Minibinder variants against elongation factor 2

The target is the tr-type G domain of elongation factor 2 from Pyrococcus horikoshii.

Target sequence: ERIRNIGIAAHIDHGKTTLSDNLLAGAGMISEELAGKQLVLDFDEQEQARGITINAANVSMVHNYEGKDYLINLIDTPGHVDFGGDVTRAMRAIDGVIIVVDAVEGVMPQTETVVRQALREYVKPVLFINKVDRLIRELKLTPQQMMERFSKIIMDVNRLIQRYAPEEYKKKWMVKVEDGSVAFGSAYYNWALSVPFMKRTGVKFNEIIDLTLKGDNRTLRQKAPLHVVVLDMVVRHLPSPI

Starting binder: DEMEINDLLIKIKTALVAAEYMGMSEEDLKQLKKNIEENFEKLKKFKLSKIDEEKFKEYEEEAKKL

Predicted complex (target, then binder):
């Protein structure tokens, strides 16, 4: 089915809001034609079937993947203060979640908390490793050091999945760099990469490193657009509501 | 245990991806190949499931192309 109800979950300051804002900016609003009878009716049926009232802000996007349009409903989880509901209620409204991890800080305590909460509600995760621009420009890591950091983050997230996922999903929901359930990039500078994207386009990470060091943000967004890579991951790996 | 095997497979696959997509220098690639070989040796000390043994062999062939 062509609907994805998703959230974004992150430790504070790992880039949740920046990612959501820039996904919307890149994907654009629902066109009036695509939001017409078919997509709106499909969304209404799924809300009725779930019987859930959503308290968090809901932002809708349309993304074309392999020639088909998908409706992606991004449901923002409540922030520091509950707004008429709790995190559990927000998690029941979604079927998948983008776990955002800051590449500099790695997995943090709030990361573990939100991943546990999502997995307890049978919400499938994918991983976005954010702020890779800081590894390049500020920490000036070697390629090996960056890969070691990505490996550590992937291993840490998979340990959380092993620990907290329902038994039947502990192995099935592990994130893998090679299948594109892991993406990495910079929400702020509007670029991302994944292995399937790099295979499909031929874009190499060293090109992105060079453009980052030059400050050529326009070419970065053109070669490796954030919303394409991240929303491809969402459509490919996260389940529909039914 | 099973998570240790998975961790080693992740380290190896991430390094193989880096070798293909990072555009590394010969010196960086040499160090990466050494790291990959070290992790293969650690994996050999475990009794692997059928699925993990297939991944090991797949990654081993991929590494030979480096």
């Amino acid at each position: 089915e062509r609907i994805r109800n998703i959230g974004i979950a992150a430790h504070i300051d790992h880039g949740k809001t920046t990612l959501s804002d820039n996904l919307l900016a890149g994907a654009g609003m629902i066109s009036e034609e695509l939001a017409g009878k078919q997509l709106v009716l499909d969304f209404d049926e799924q809300e009725q079937a779930r019987g859930i009232t959503i308290n968090a802000a809901n932002v809708s996007m349309v993304h074309n993947y392999e020639g088909k349009d998908y409706l992606i409903n991004l449901i923002d989880t409540p922030g520091h203060v509950d707004f008429g509901g709790d995190v559990t209620r927000a998690m029941r409204a979604i079927d998948g979640v983008i776990i955002v991890v800051d590449a500099v800080e790695g997995v943090m305590p709030q990361t573990e908390t939100v991943v546990r909460q999502a997995l307890r509600e049978y919400v499938k995760p994918v991983l976005f490793i954010n702020k890779v621009d800081r590894l390049i420009r500020e920490l000036k890591l070697t390629p090996q050091q960056m890969m070691e950091r990505f490996s550590k983050i992937i291993m840490d997230v998979n340990r959380l999945i092993q620990r907290y996922a329902p038994e039947e999903y502990k192995k099935k929901w592990m994130v893998k760099v090679e299948d594109g359930s892991v993406a990495f990039g910079s929400a702020y500078y509007n670029w991302a990469l994944s292995v399937p994207f790099m295979k499909r386009t031929g874009v190499k990470f060293n090109e992105i490193i060079d453009l980052t060091l030059k400050g050529d943000n326009r070419t970065l967004r053109q070669k490796a657009p954030l919303h394409v890579v991240v929303l491809d991951m969402v459509v490919r790996h996260l389940p529909s509501p039914i | 245990d099973e998570m240790e095997i998975n961790d080693l497979l992740i380290k190896i696959k991430t390094a193989l991806v880096a070798a293909e997509y990072m555009g590394m220098s010969e010196e960086d690639l040499k160090q990466l190949k050494k790291n990959i070989e070290e992790n293969f040796e650690k994996l050999k000390k475990f009794k692997l499931s059928k699925i993990d043994e297939e991944k090991f062999k797949e990654y081993e062939e991929e590494a030979k192309k480096l």

All structures here, and every gain, loss or tie in binding, are computed rather than measured.

1. I10->M + M22->F + N35->E. In the starting binder, I10 on helix 1 rests against target I154 and M155, while N35 on helix 2 grazes target Q144 and E148. Loop residue M22 touches target P143, M147 and F205 and shares a backbone hydrogen bond with N206. The combination is expected to improve binding and becomes the current lead. F22 keeps the methionine's partners and also reaches target F150 and F184, M10 packs as I10 did, and E35 hydrogen-bonds to target Q144 despite the nearby negative charge of E148. Better filling of an aromatic pocket is a plausible reason, though the individual contributions are not separated.

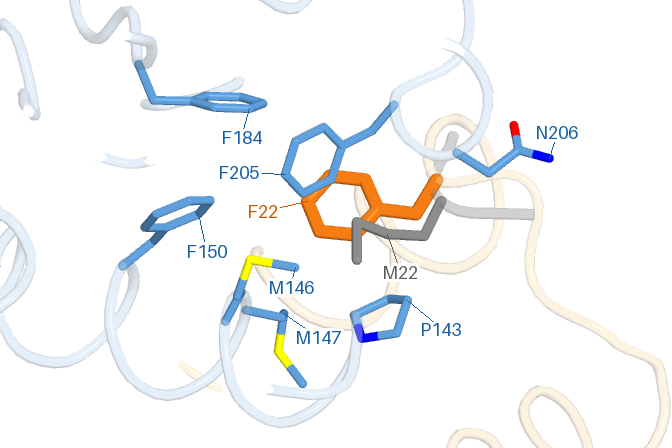
Binder M22->F, old side chain gray and new orange, with target residues including M147, F150, F184 and F205 in blue. Throughout, dashed lines are the polar contacts of just the one model drawn; the text counts only contacts that most of the models share.

2. Y21->F + E35->N. Binder Y21, on helix 1, lies against target V195, M198 and K199, with a backbone hydrogen bond to F205; binder E35 bonds to target Q144. Given both substitutions, predicted binding stays level, and the lead is unchanged. F21 retains the tyrosine's contacts, while N35 has no steady partner. This suggests that neither the hydroxyl nor the bond to Q144 is essential.

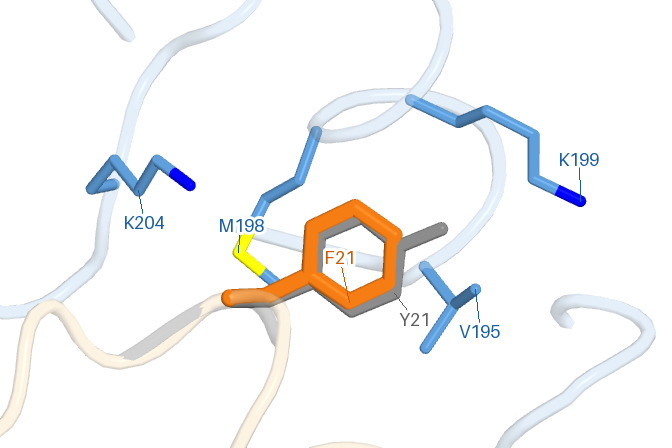
Binder Y21->F beside target V195, M198, K199 and K204.

3. T14->H + E20->V. On binder helix 1, T14 touches target M147 and S151, and E20 makes a backbone hydrogen bond with target K204. Relative to the current lead, the pair seems to leave modelled complex formation unaffected, and is not kept. H14 extends to target I154 and V177 and hydrogen-bonds to S151, but V20 only brushes K204, and binder D7 loses its salt bridge to target R159. Gains and losses may cancel.

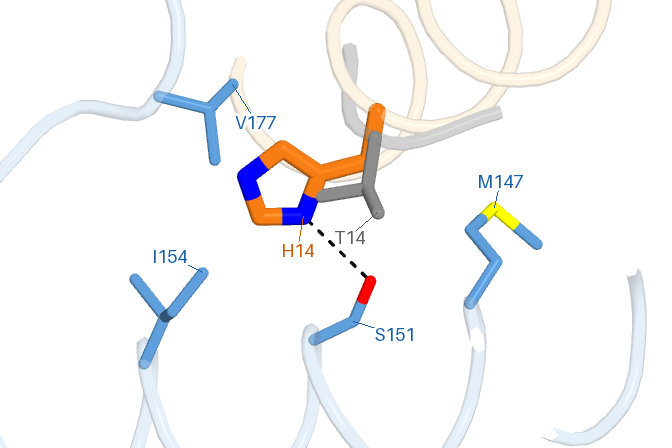
Binder T14->H among target M147, S151, I154 and V177.

4. F22->N. Binder F22 occupies the pocket formed by target P143, M147, F150, F184 and F205. What this substitution is predicted to do to binding is weaken it greatly, so F22 stays. The binder can no longer be placed reliably on the target. A small polar amide probably cannot replace a ring among these nonpolar side chains.

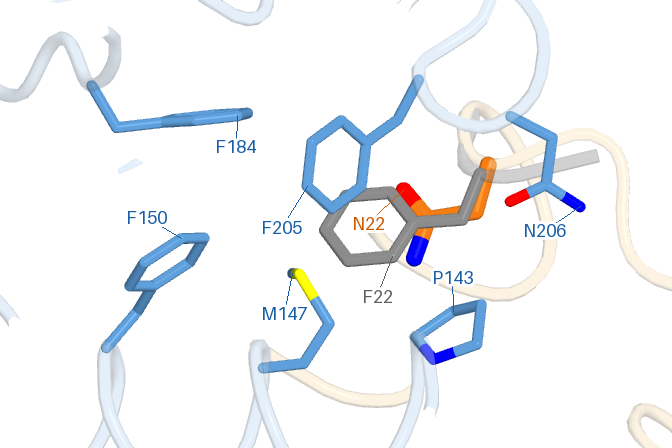
Binder F22->N with target P143, M147, F150, F184 and F205.

5. D7->F + K13->Y + M24->L. On binder helix 1, D7 touches target M155 and pairs with R159, and K13 lies against target E178. Loop residue M24 meets target P143 and Q144. The set is expected to weaken binding sharply and is dropped. No dependable binding geometry emerges, so contacts cannot locate the cause. Removing charges that complement the target may contribute.

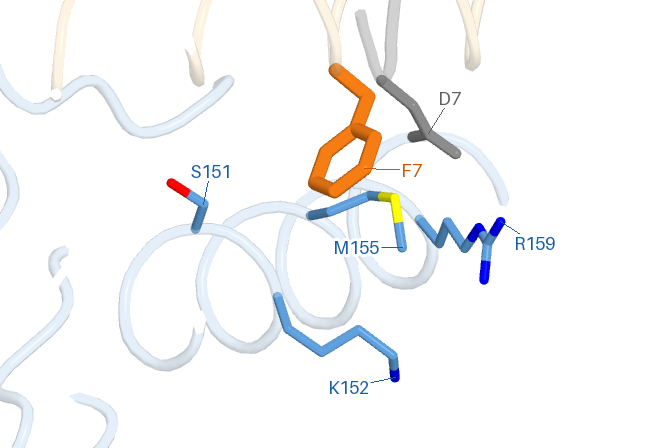
Binder D7->F near target S151, K152, M155 and R159.

6. F22->Y + Y59->N. Binder F22 fills the aromatic pocket, while Y59 on helix 3 only skims target E178. With these substitutions, computed binding drops, and the lead stands. Y22 loses target F150 and F184 and meets M146 and I209 instead; N59 makes no lasting contact. The hydroxyl may suit the nonpolar pocket poorly, although the change at 59 could share the blame.

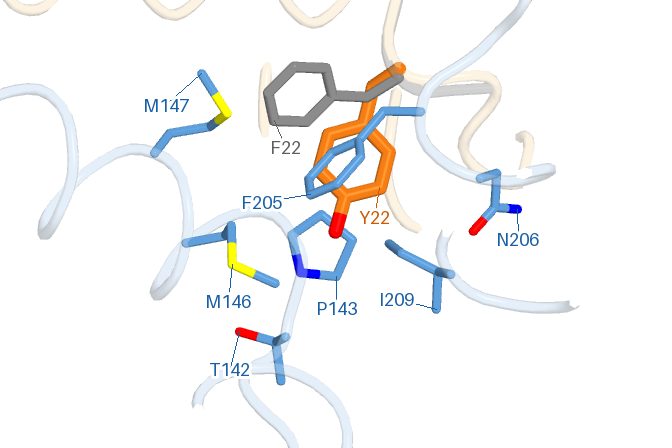
Binder F22->Y with target P143, M146, M147, F205 and I209.

7. D7->G + T14->L + F22->Q. Binder D7 engages target M155 and R159, T14 meets target M147 and S151, and F22 sits in the pocket. Relative to the current lead, this variant seems to strongly disfavor complex formation in the model, and is discarded. The binder shifts: G7 has no steady partner, Q22 merely grazes target N206, and L14 adds target V177. Vacating the pocket would fit variant 4, but the lost salt bridge and a flexible glycine within the helix may also cost.

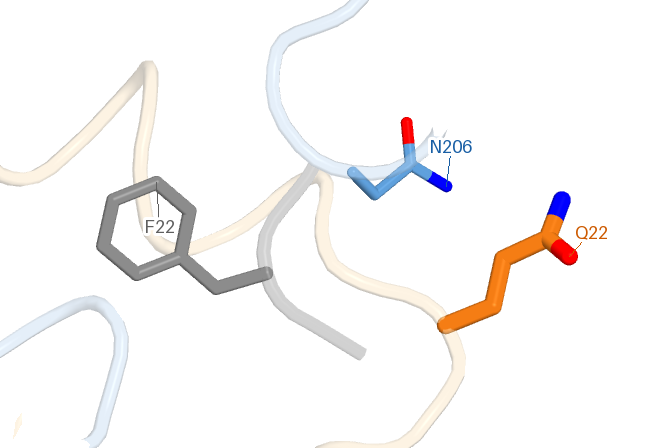
Binder F22->Q near target N206, with the old binder laid onto the new pose.

8. M24->F. In the binder loop, M24 leans on target P143 and Q144. The predicted effect on binding is to weaken it slightly, so M24 remains. F24 has the same partners, but binder F22 loses target P143, T14 loses target M147, and L32 loses target Q144. The stiffer ring may nudge its neighbors out of place.

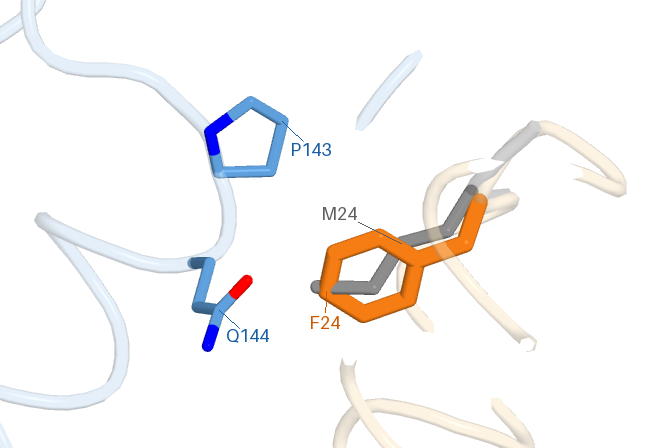
Binder M24->F beside target P143 and Q144.

9. M3->E + T14->V. Binder M3, early in helix 1, rests on target R159, and T14 on target M147 and S151. The pair is expected to leave binding as is, and is not carried forward. E3 adds a salt bridge to R159 and V14 keeps the threonine's partners, while binder F22 slips away from target F184. Both substitutions could be neutral, or one could offset the other.

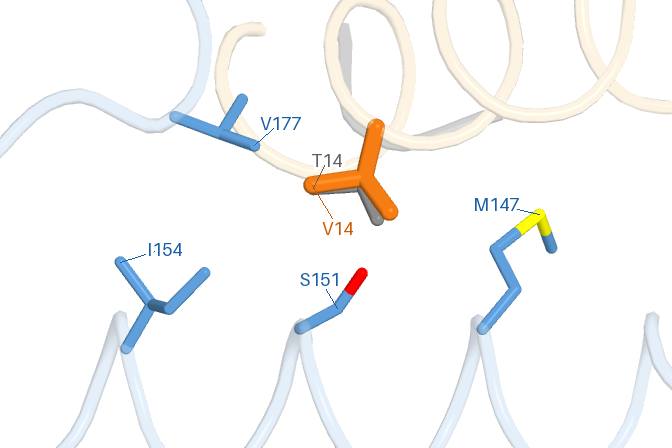
Binder T14->V with target M147, S151, I154 and V177.

10. M24->I. Binder M24 contacts target P143 and Q144. Given isoleucine here, predicted binding probably drops, and the lead is retained. I24 keeps P143 but no longer reaches Q144. A shorter, branched side chain may cover this surface less well.

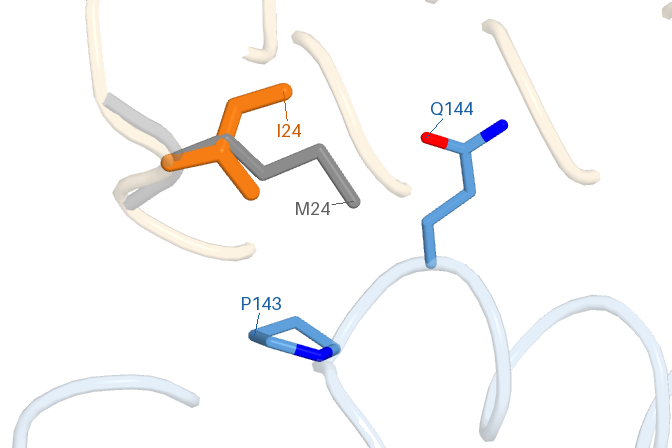
Binder M24->I beside target P143 and Q144.

11. A15->G + L32->T. Binder A15 on helix 1 touches target M147, and L32 on helix 2 touches target Q144 and M147. Relative to the current lead, the pair seems to favor modelled complex formation, and both substitutions are carried forward. The smaller residues hardly reach their former partners, and target S151 now meets binder M10 instead of T14. Less bulk near M147 might let the helices settle differently, but the contacts do not clearly explain the gain.

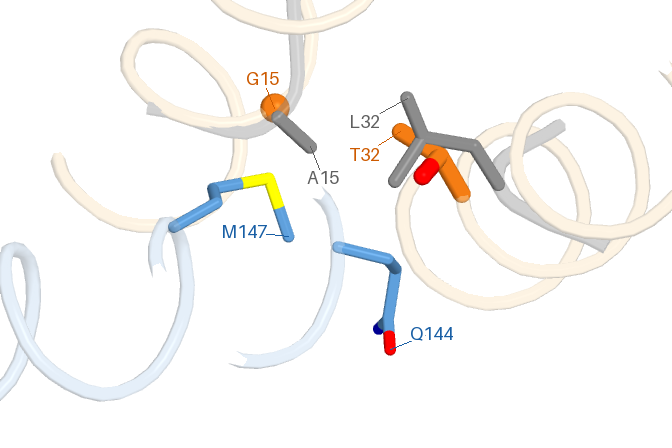
Binder A15->G + L32->T near target Q144 and M147.

12. D7->F + M24->Y + E35->N. Binder D7 meets target M155 and R159, M24 covers target P143 and Q144, and E35 bonds to target Q144. What the set does to computed binding is leave it about the same, so the lead holds. F7 trades the salt bridge for packing against R159, Y24 keeps the methionine's partners, and N35 hydrogen-bonds to target E148. Phenylalanine at 7 is tolerated in this setting, which suggests it was not the sole cause of the loss in variant 5.

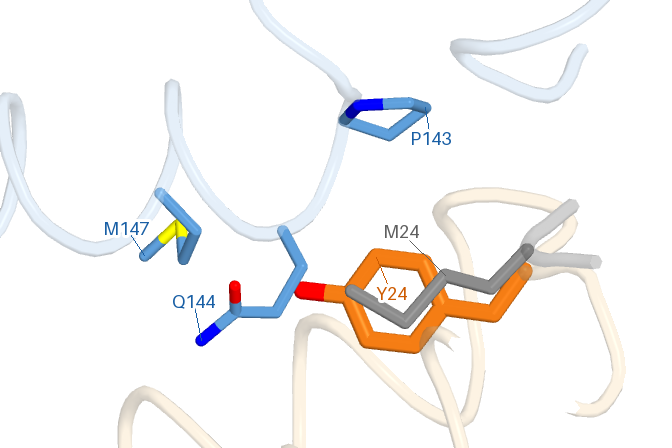
Binder M24->Y with target P143, Q144 and M147.

13. K13->H. Binder K13 lies along target E178. This substitution is expected to weaken binding greatly, and K13 stays. H13 still touches E178 and even hydrogen-bonds to it, but binder E2 loses its salt bridge to target K171, and binder M10 and K11 lose target S151 and M155, respectively. A long, positive side chain probably suits this acidic neighbor better than a mostly neutral ring, which would also fit K13->Y in variant 5.

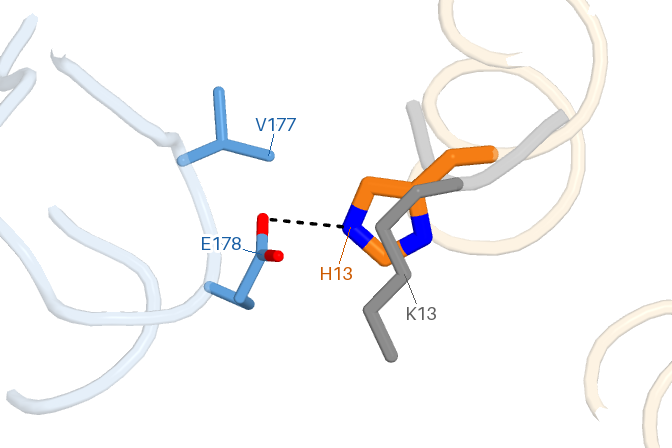
Binder K13->H beside target V177 and E178.

14. T14->V. In the current lead, binder T14 makes only glancing contact with target M147, S151 and V177. Given valine, predicted binding rises, and this variant becomes the lead. V14 packs against target V177, binder M3 gains target N158 and M174, and binder M24 gains target M147. Swapping a hydroxyl for a methyl likely suits this largely nonpolar spot. The same substitution brought no gain in variant 9, where M3->E accompanied it and A15 and L32 were still present, so its benefit may depend on context.

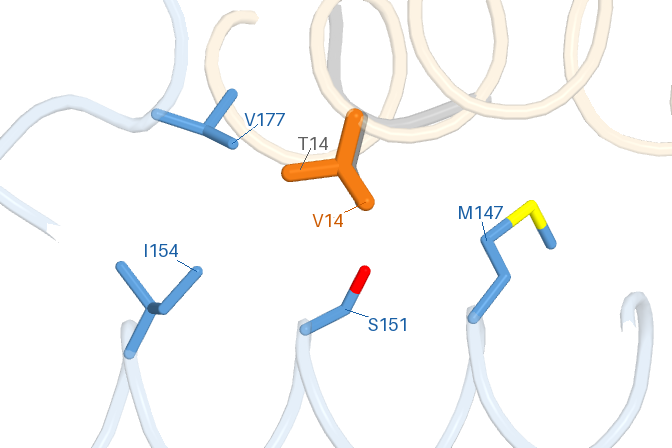
Binder T14->V among target M147, S151, I154 and V177.

15. F22->N + G23->S. In the binder loop, F22 fills the aromatic pocket and G23 lightly touches target N206. Relative to the current lead, the pair is predicted to strongly disfavor complex formation, and is rejected. No reliable placement of the binder results. As in variant 4, losing the ring is probably enough to explain this, and the effect of S23 is unknown.

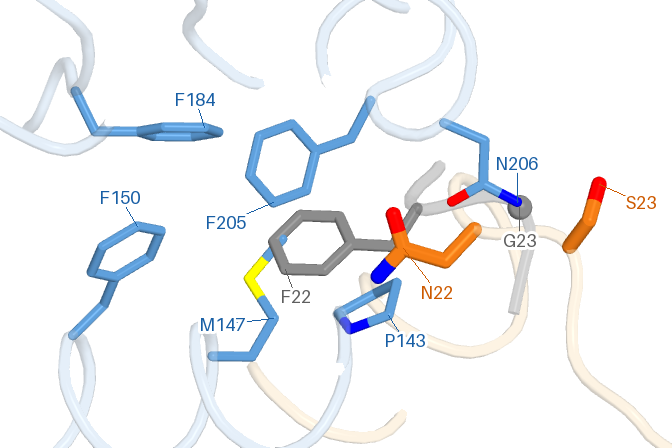
Binder F22->N + G23->S with target P143, M147, F150, F184, F205 and N206.

The best design overall is variant 14, which carries I10->M + T14->V + A15->G + M22->F + L32->T + N35->E. It is predicted to bind far better than the starting binder, with a confidently modelled interface.

Final binder: DEMEINDLLMKIKVGLVAAEYFGMSEEDLKQTKKEIEENFEKLKKFKLSKIDEEKFKEYEEEAKKL

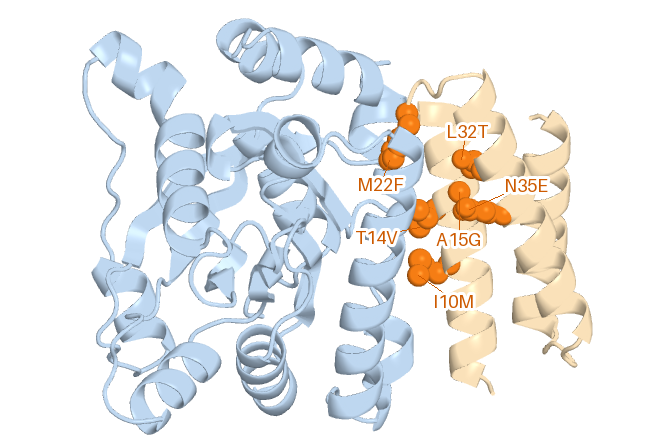
The whole final complex, target pale blue and binder pale orange, with side chains that differ from the start as orange spheres.

The predictions favor, most clearly, phenylalanine at binder position 22, in the pocket of target P143, M147, F150, F184 and F205, and lysine at 13 beside target E178. They also favor valine at 14 against target V177, in a design with small residues at 15 and 32, and more mildly a flexible methionine at 24 over target P143 and Q144. The best design also places M10 against target I154 and M155, and an aromatic ring at 21 against target M198 and K199, though neither position was varied alone. Binder positions 3, 7, 20 and 35 appear more permissive, judging from combined substitutions. The predictions argue against polar side chains at 22 and histidine at 13, and less firmly against tyrosine at 22 and phenylalanine or isoleucine at 24. An added hydrogen bond or salt bridge is not in itself a sign of better predicted binding.